# Antibody substitutions at the surface of a ComFB family protein

The target, a bacterial late competence development protein of the ComFB family, or possibly one domain of it: MLIKNCMEDLVFNCIVDVLSKYPEFCSCDKCRADVAALALNNLPPKYIATYEGEVYAKIPTLQQQFGTDILCAVVKAMEIVQKSPRHN

The starting antibody Fv: VH: EVKLVESGPELKKPGETVKISCKASGFTSTYARMNWVKQAPGKGLKWMGWIKTDTGKPTYADDFKGRFAFSLETSASTAYLQINNLKNEDTATYFCARLEIRKEYKMYWGQGTTLTVSS VL: DIVMTQAPATLSVTPGDRVSLSCRASQSISAYLYWYQQKSHESPRLLLKYAALPASGIPSRFSGSGSGSDFTLTINSVEPEDVGMYYCQNTNSPPYTFGGGTKLEIK

Predicted structure:
């Protein structure tokens, strides 16, 4: 049995979506990781217990409920990371 | 100081051409979208399109494909809106609006350029 | 093209009122929506980005909600300086259409 925070997949998918619409944001691995971490730390975690081989049934419901909060957290994180990137 | 300054009011006749300028000053990033927005007298805002300041590649809304052209003069930090074969319905205020993305996610607006097209 | 519909067309209020302005998209735009304020004889000002995230320097009385196709701008306690036009804009995909606007006025 595994414990997984469903917000991780939602945040990563949101980062990909934002970058597809705003390619001007930096998309390097370090910036994406920093954005994901900062966004996740500013969202309530949604842990579920998973059993071997199960697929999330809750992701569409969580996206419907929290989609705006997730997008706002990701964009806030992108704005912060863009001001002080950890790469060259 | 960061600002956008548009060229002054224009009075034109149908069939003529106008070129409106939008000079950007105080910006440190090359990664922006310069939007153009039309507002006819007493009407709402209408998105015309944008030009990307790093590539010079324009994108036009369908209603503004044809007689309308966006361009840049990067050495002067200036964006242009050209309208050919002017029509009476082109009478409007035209705003430039710069969306800064990479360094600072902010939107800046020019003061608007009033264009009057009349016979 | 995504059509953005705003309601009401005009909203007459008393200072201190809590008011809500509606914006509806003709198809889902997730939360890719901007709200603008335009005072008389001025350029528009960005109020909210991504439906709910305040732009820099925007007073806390402005808040936004919604996702998908139904969005609301709320002014918690209207002040006299809030008079003007309010526009929503689709920012999900081009064309980035504006709504027709809501006029906010004081009784």
């Amino acid at each position: 049995m595994l414990i997984k925070n469903c917000m991780e997949d939602l945040v990563f998918n949101c980062i990909v979506d934002v970058l597809s619409k705003y390619p001007e944001f930096c998309s390097c691995d370090k910036c994406r990781a920093d954005v994901a971490a900062l966004a996740l730390n500013n969202l309530p975690p949604k842990y579920i217990a998973t059993y071997e081989g199960e697929v999330y049934a809750k992701i569409p419901t969580l996206q419907q409920q929290f989609g705006t909060d997730i997008l706002c957290a990701v964009v806030k994180a992108m704005e912060i990371v863009q001001k002080s990137p950890r790469h060259n | 100081e960061v600002k956008l300054v548009e060229s002054g009011p224009e009075l034109k006749k149908p069939g003529e051409t106008v070129k409106i300028s939008c000079k950007a000053s105080g910006f440190t990033s090359t990664y922006a979208r310069m939007n153009w927005v039309k507002q006819a007298p007493g009407k709402g805002l209408k998105w015309m399109g944008w030009i990307k300041t790093d590539t010079g590649k324009p994108t036009y809304a369908d209603d503004f494909k044809g007689r309308f052209a966006f361009s840049l003069e990067t050495s002067a930090s200036t964006a242009y809106l050209q309208i050919n074969n002017l029509k009476n319905e082109d009478t409007a205020t035209y705003f430039c609006a710069r969306l800064e993305i990479r360094k600072e996610y902010k939107m800046y607006w020019g003061q608007g350029t009033t264009l009057t097209v009349s016979s | 093209d995504i059509v953005m519909t705003q309601a009401p067309a005009t909203l007459s209020v008393t200072p201190g009122d809590r008011v809500s302005l509606s914006c509806r998209a003709s198809q889902s735009i997730s939360a890719y929506l901007y709200w603008y304020q335009q005072k008389s004889h001025e350029s528009p000002r960005l109020l909210l980005k991504y439906a709910a995230l305040p732009a820099s320097g925007i007073p806390s009385r402005f808040s936004g909600s919604g996702s998908g196709s139904d969005f609301t701008l709320t002014i918690n306690s209207v002040e006299p300086e809030d008079v003007g036009m309010y526009y929503c804009q689709n920012t999900n995909s081009p064309p980035y259409t504006f709504g027709g606007g809501t006029k906010l006025e004081i009784k």

The site comprises a helical stretch bearing target D17 and K21, the loop from Y22 to C26, and a helical face from T68 to K83. Numbering is sequential along each chain, and residues without a heavy-chain or light-chain label belong to the target. All structures and effects on binding are computed predictions, not measurements. Each mutant is built on and compared with the reference, the best design so far.

## The E24 loop and neighbouring helices

The first mutant combines heavy-chain I101L (CDR-H3) with light-chain Y32E (CDR-L1) and L53Y (CDR-L2), and gives a large predicted loss. It cannot be reliably placed on the target. The original isoleucine lies against E24 and F25, the leucine against C72, V75 and K76, and the tyrosine hydrogen-bonds to D17. A glutamate might repel D17, although no substitution can be singled out.

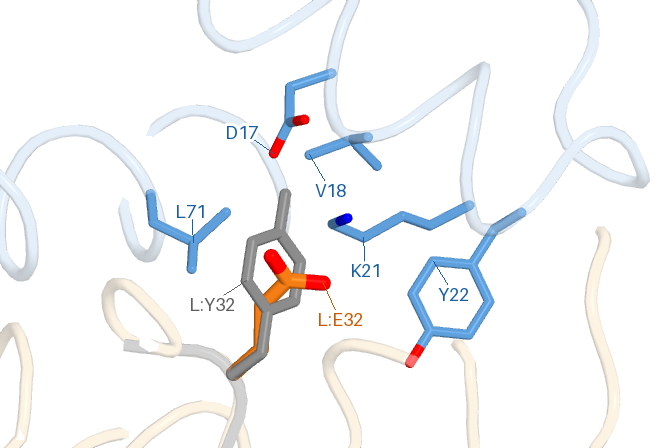
Light-chain Y32E laid onto the reference pose, with the old side chain gray, the new one orange, and target D17, K21, Y22 and L71 blue. Each close-up shows one of several predicted models, with close polar atoms joined by dashes; the text goes by what most predictions agree on, which may be fewer bonds.

Heavy-chain R33L (CDR-H1) and I101R, with light-chain A52T (CDR-L2), underperform severely in silico. The binding mode becomes uncertain. Leucine can replace neither the arginine's salt bridge to E24 nor its hydrogen bond to the K21 backbone, while heavy-chain I101R puts a charge near the F25 ring.

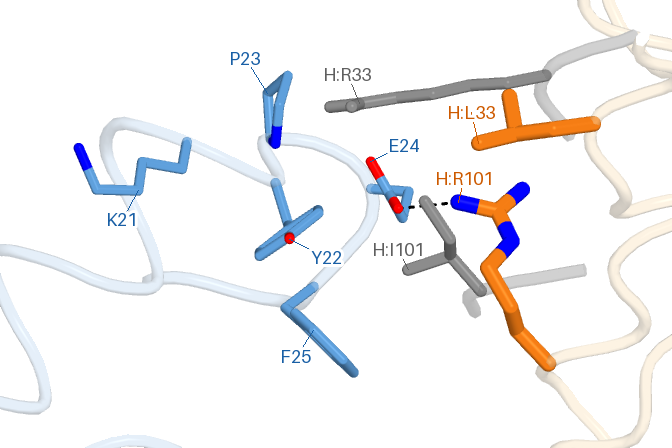
Heavy-chain I101R and R33L beside target K21, Y22, E24 and F25.

With heavy-chain I101A and light-chain A51G (CDR-L2) and N92D (CDR-L3), the modelled interaction gets weaker. The new alanine retains F25 but loses E24, and the glycine gives up a faint contact with T68. The aspartate forms a salt bridge with K21, but the one between heavy-chain K52 and E24 disappears. Lost packing may outweigh the new charge pair.

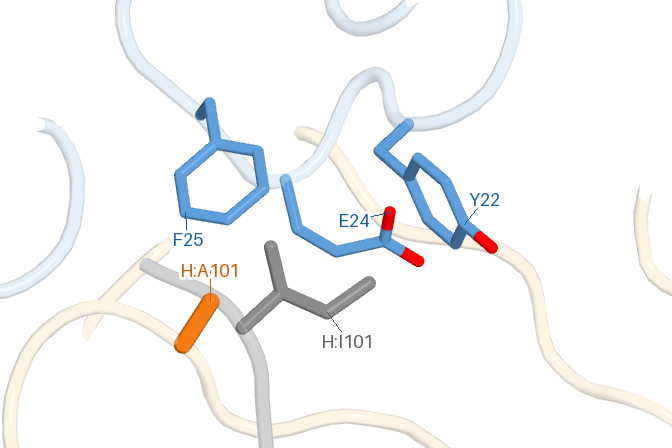
Heavy-chain I101A beside target Y22, E24 and F25.

Pairing heavy-chain L99F (CDR-H3) with light-chain A52G produces a large predicted loss. No dependable complex emerges. The leucine only grazes Y22, and the alanine T68 and C72, so these contacts do not explain the result.

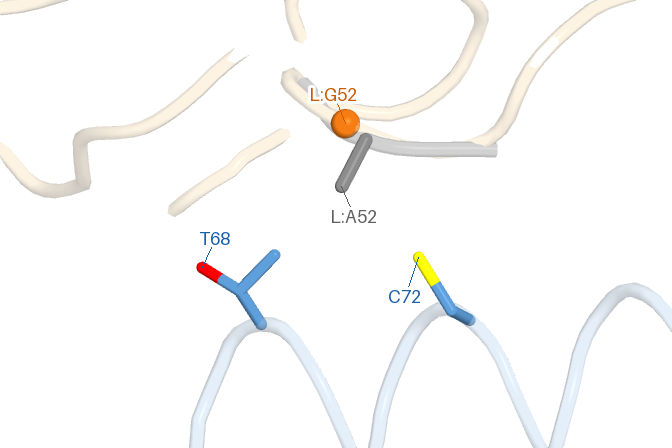
Light-chain A52G beside target T68 and C72.

Heavy-chain R33Y with light-chain L53M underperforms in silico. Methionine keeps the leucine's contacts with C72, V75 and K76. Tyrosine hydrogen-bonds to E24 but supplies neither the salt bridge nor the bond to the K21 backbone, making it the likelier cause.

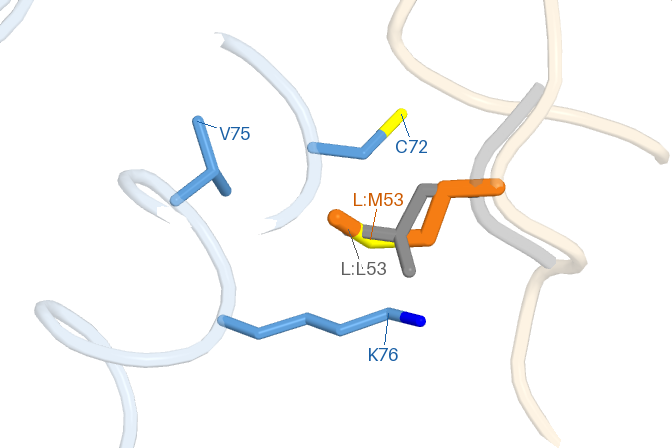
Light-chain L53M beside target C72, V75 and K76.

## The charged residues around the site

Heavy-chain K103R (CDR-H3) and light-chain N92L together bring a predicted loss. Lysine and arginine alike scarcely reach K83. The asparagine hydrogen-bonds to K21 through both backbone and side chain, whereas leucine merely brushes it, which plausibly accounts for the difference.

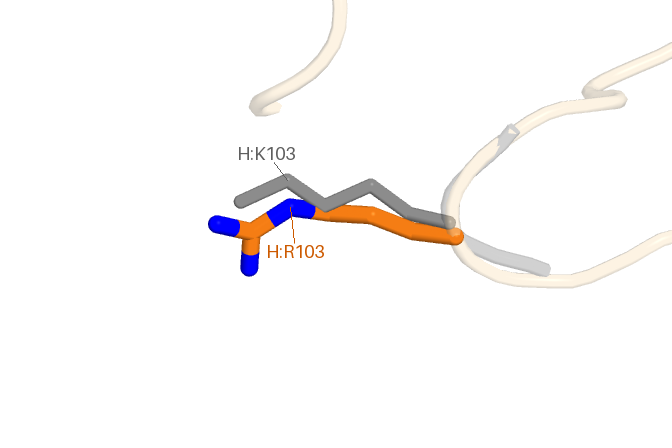
Heavy-chain K103R, with no target residue close enough to draw.

Light-chain K49Y, a lone framework substitution, makes the modelled interaction much weaker. The lysine forms a salt bridge with E79, and with tyrosine the antibody has no well-defined position. Lost charge pairing is a likely reason, though the ring's bulk may contribute.

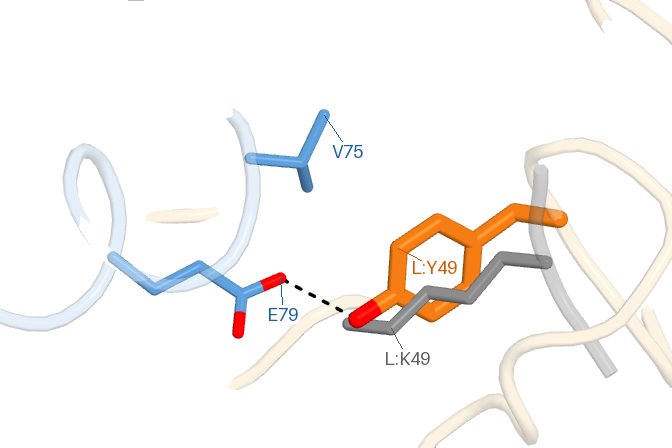
Light-chain K49Y beside target V75 and E79.

A large predicted loss follows from heavy-chain R33G, K52F (CDR-H2) and I101R. The complex is too uncertain to read new contacts from. All the replaced residues touch E24, and the arginine and lysine are its salt-bridge partners, a role the relocated positive charge apparently cannot take over.

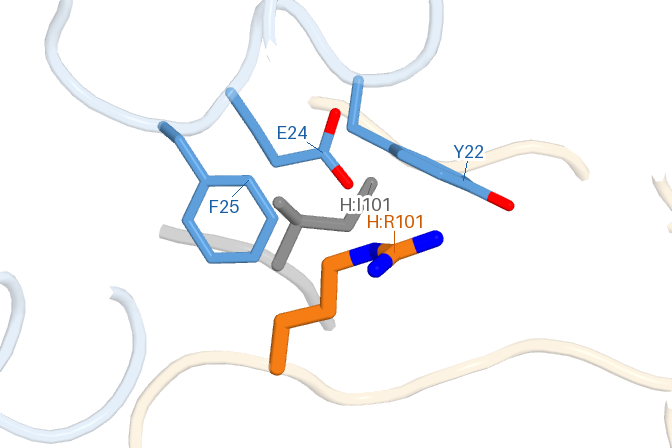
Heavy-chain I101R beside target Y22, E24 and F25.

## The helical face from T68 to K83

Heavy-chain D54R (CDR-H2) with light-chain A51V outperforms the reference in silico, and both are carried forward. Valine rests against T68, which alanine hardly reaches, while neither the aspartate nor the arginine holds a target contact. Heavy-chain R102 gains C26 and Q82, although heavy-chain K52 loses its E24 salt bridge and light-chain L53 leaves C72. Closer packing may explain the gain, but an indirect effect of the charge reversal is also possible.

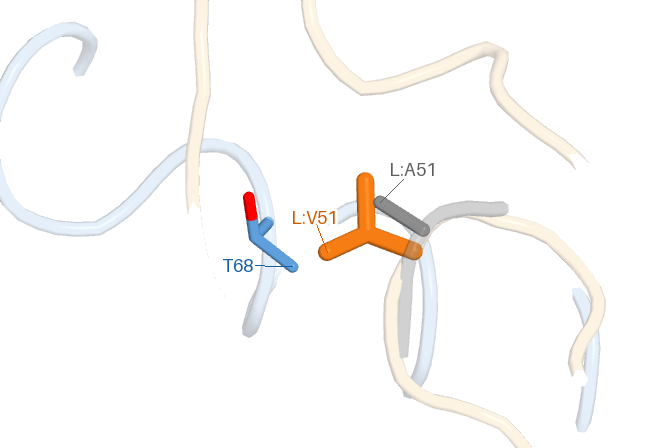
Light-chain A51V beside target T68.

Heavy-chain Y105M (CDR-H3), on its own, yields a predicted gain and enters the reference. Methionine keeps the tyrosine's contacts with F25 and E79 and adds Y22. Nearby, heavy-chain I101 reaches Y22, light-chain Y50 hydrogen-bonds to it, and heavy-chain E104 pairs with K83, while heavy-chain R102 releases Q82. A flexible nonpolar side chain may fit among the target's aromatic rings better than a rigid one.

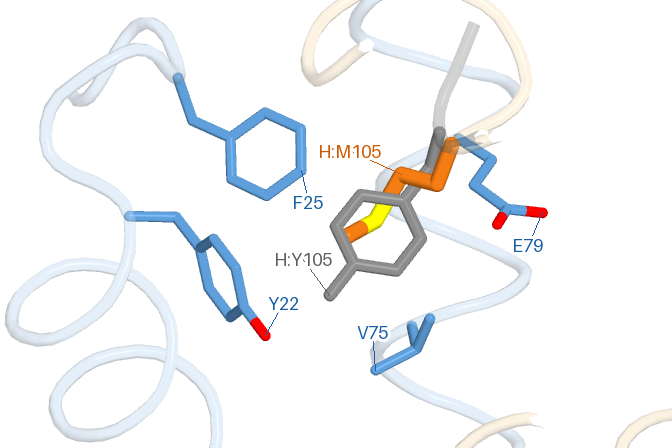
Heavy-chain Y105M beside target Y22, F25, V75 and E79.

The light-chain combination Y32N, Y50P (CDR-L2) and N92F underperforms heavily in silico. Its placement is unresolved. It removes tyrosines that hydrogen-bond to D17 and Y22 and together cover L71 and V75, along with the asparagine that holds K21. Neither asparagine nor proline offers a tyrosine's broad surface.

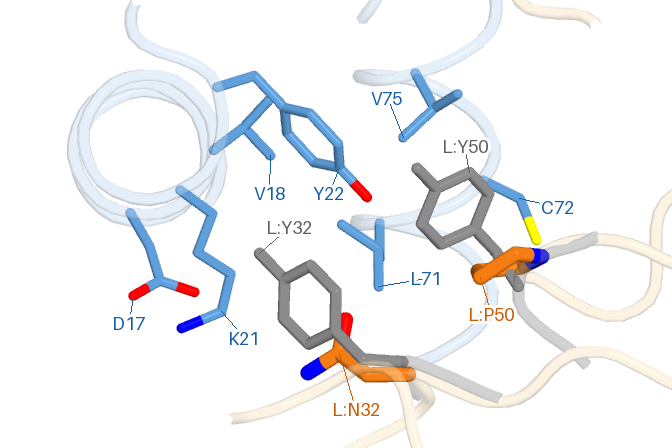
Light-chain Y50P and Y32N laid onto the reference pose, beside target D17, K21, Y22, L71 and V75.

The modelled interaction gets stronger with heavy-chain K52R and light-chain A31S (CDR-L1) and T91V (CDR-L3), so this mutant becomes the reference. Arginine restores a salt bridge to E24, which the lysine by now only skims, perhaps through its longer reach. Serine keeps the alanine's contact with T68 and adds a hydrogen bond, while giving up L71. Neither threonine nor valine engages the target consistently, and the credit cannot be divided.

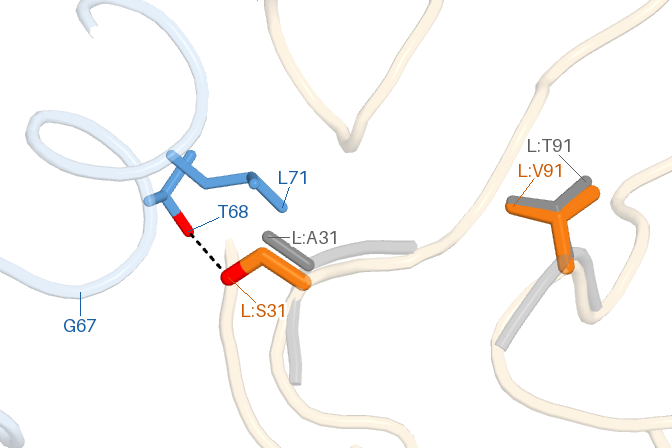
Light-chain A31S and T91V, with target G67, T68 and L71.

## The segment from D17 to C26

Heavy-chain R33M with R102Q (CDR-H3) results in a predicted loss. Methionine touches Y22 but abandons the bonds to E24 and the K21 backbone. Glutamine trades the other arginine's contacts with the E24 backbone, F25 and C26 for a backbone hydrogen bond with Q82. Heavy-chain R52 picks up the K21 backbone, apparently without making up the deficit.

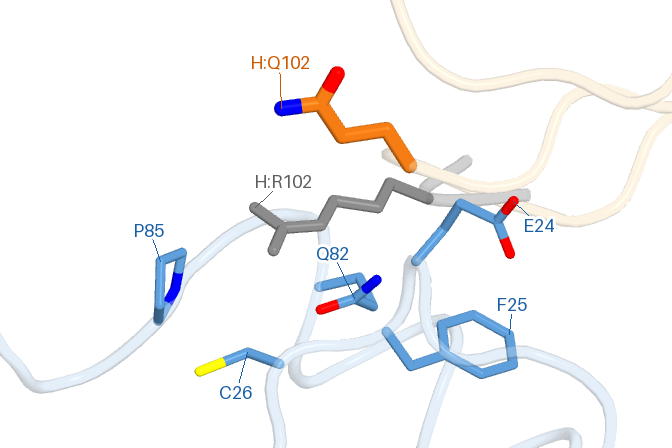
Heavy-chain R102Q beside target E24, F25, C26 and Q82.

Combining heavy-chain R52T with light-chain Y32D and N92Q makes the modelled interaction far weaker. Threonine loses the E24 salt bridge, and glutamine loses the asparagine's hydrogen bonds to K21. Aspartate pairs with K21 but forfeits the tyrosine's hold on D17 and L71. Again, a new salt bridge to K21 seems insufficient to offset other losses.

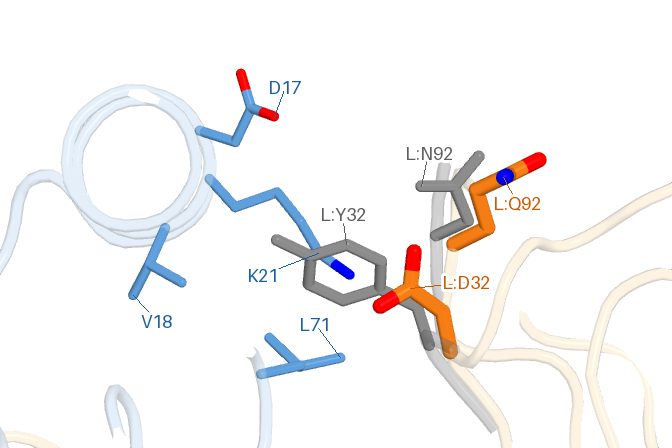
Light-chain Y32D and N92Q beside target D17, K21 and L71.

Heavy-chain R33G alone underperforms in silico. Glycine keeps none of the arginine's contacts with K21 and E24. Heavy-chain S29 and T30 now hydrogen-bond to E24, but heavy-chain R52 and I101 lose it, suggesting that the original arginine also positions the target loop for its neighbours.

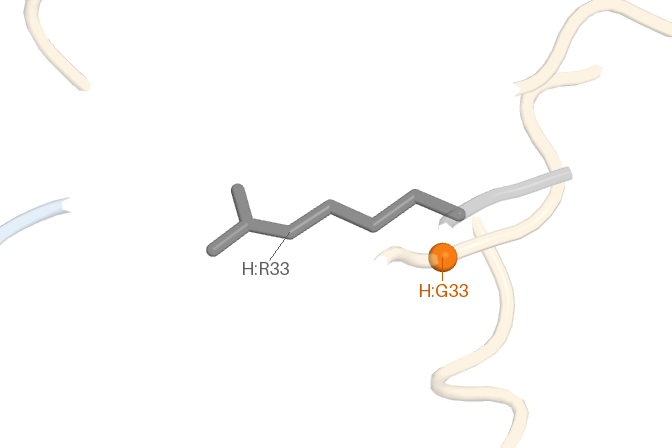
Heavy-chain R33G, with the reference laid onto the mutant's pose and no target residue close enough to draw.

Light-chain Y50D with A52W gives a large predicted loss. No trustworthy arrangement is found. Aspartate would put a charge where tyrosine covers Y22, L71 and V75, and tryptophan may crowd T68 and C72, which alanine just reaches. Either could be responsible.

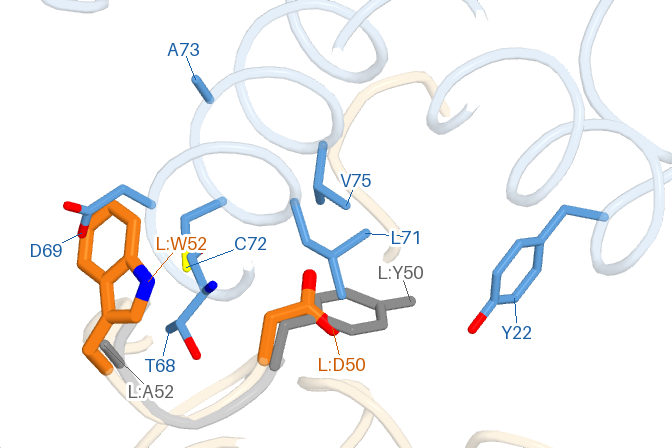
Light-chain Y50D and A52W laid onto the reference pose, beside target Y22, T68, L71, C72 and V75.

## The interface as a whole

The best design carries heavy-chain K52R, D54R and Y105M and light-chain A31S, A51V and T91V. It far outperforms the start in silico, and its interface is predicted with confidence.

Its sequence: VH: EVKLVESGPELKKPGETVKISCKASGFTSTYARMNWVKQAPGKGLKWMGWIRTRTGKPTYADDFKGRFAFSLETSASTAYLQINNLKNEDTATYFCARLEIRKEMKMYWGQGTTLTVSS VL: DIVMTQAPATLSVTPGDRVSLSCRASQSISSYLYWYQQKSHESPRLLLKYVALPASGIPSRFSGSGSGSDFTLTINSVEPEDVGMYYCQNVNSPPYTFGGGTKLEIK

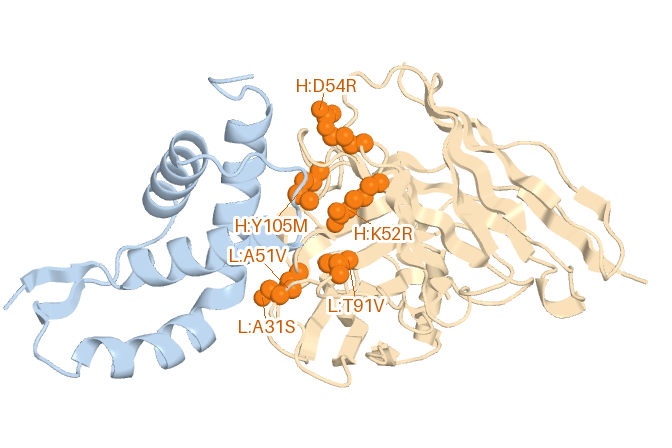
The final complex, with the target pale blue, the antibody pale orange, and side chains that differ from the start as orange spheres.

The predictions favor positive charges facing the target's acids: heavy-chain R33 and R52 at E24, and light-chain K49 at E79. Around Y22 and F25 they favor nonpolar side chains, with methionine preferred to tyrosine at heavy-chain 105, alongside heavy-chain I101, while heavy-chain R102 follows the loop to C26.

On the light chain, they favor tyrosines at 32 and 50, which combine hydrogen bonds to D17 and Y22 with coverage of L71 and V75. Asparagine at 92 suits K21, and modest side chains, serine at 31 and valine at 51, suit T68. These light-chain preferences are inferred from combined substitutions.

The best-supported changes to avoid are heavy-chain R33G and light-chain K49Y, each a predicted loss by itself. The predictions also argue against replacing those light-chain tyrosines with small or acidic residues, or trading broad packing for a salt bridge to K21.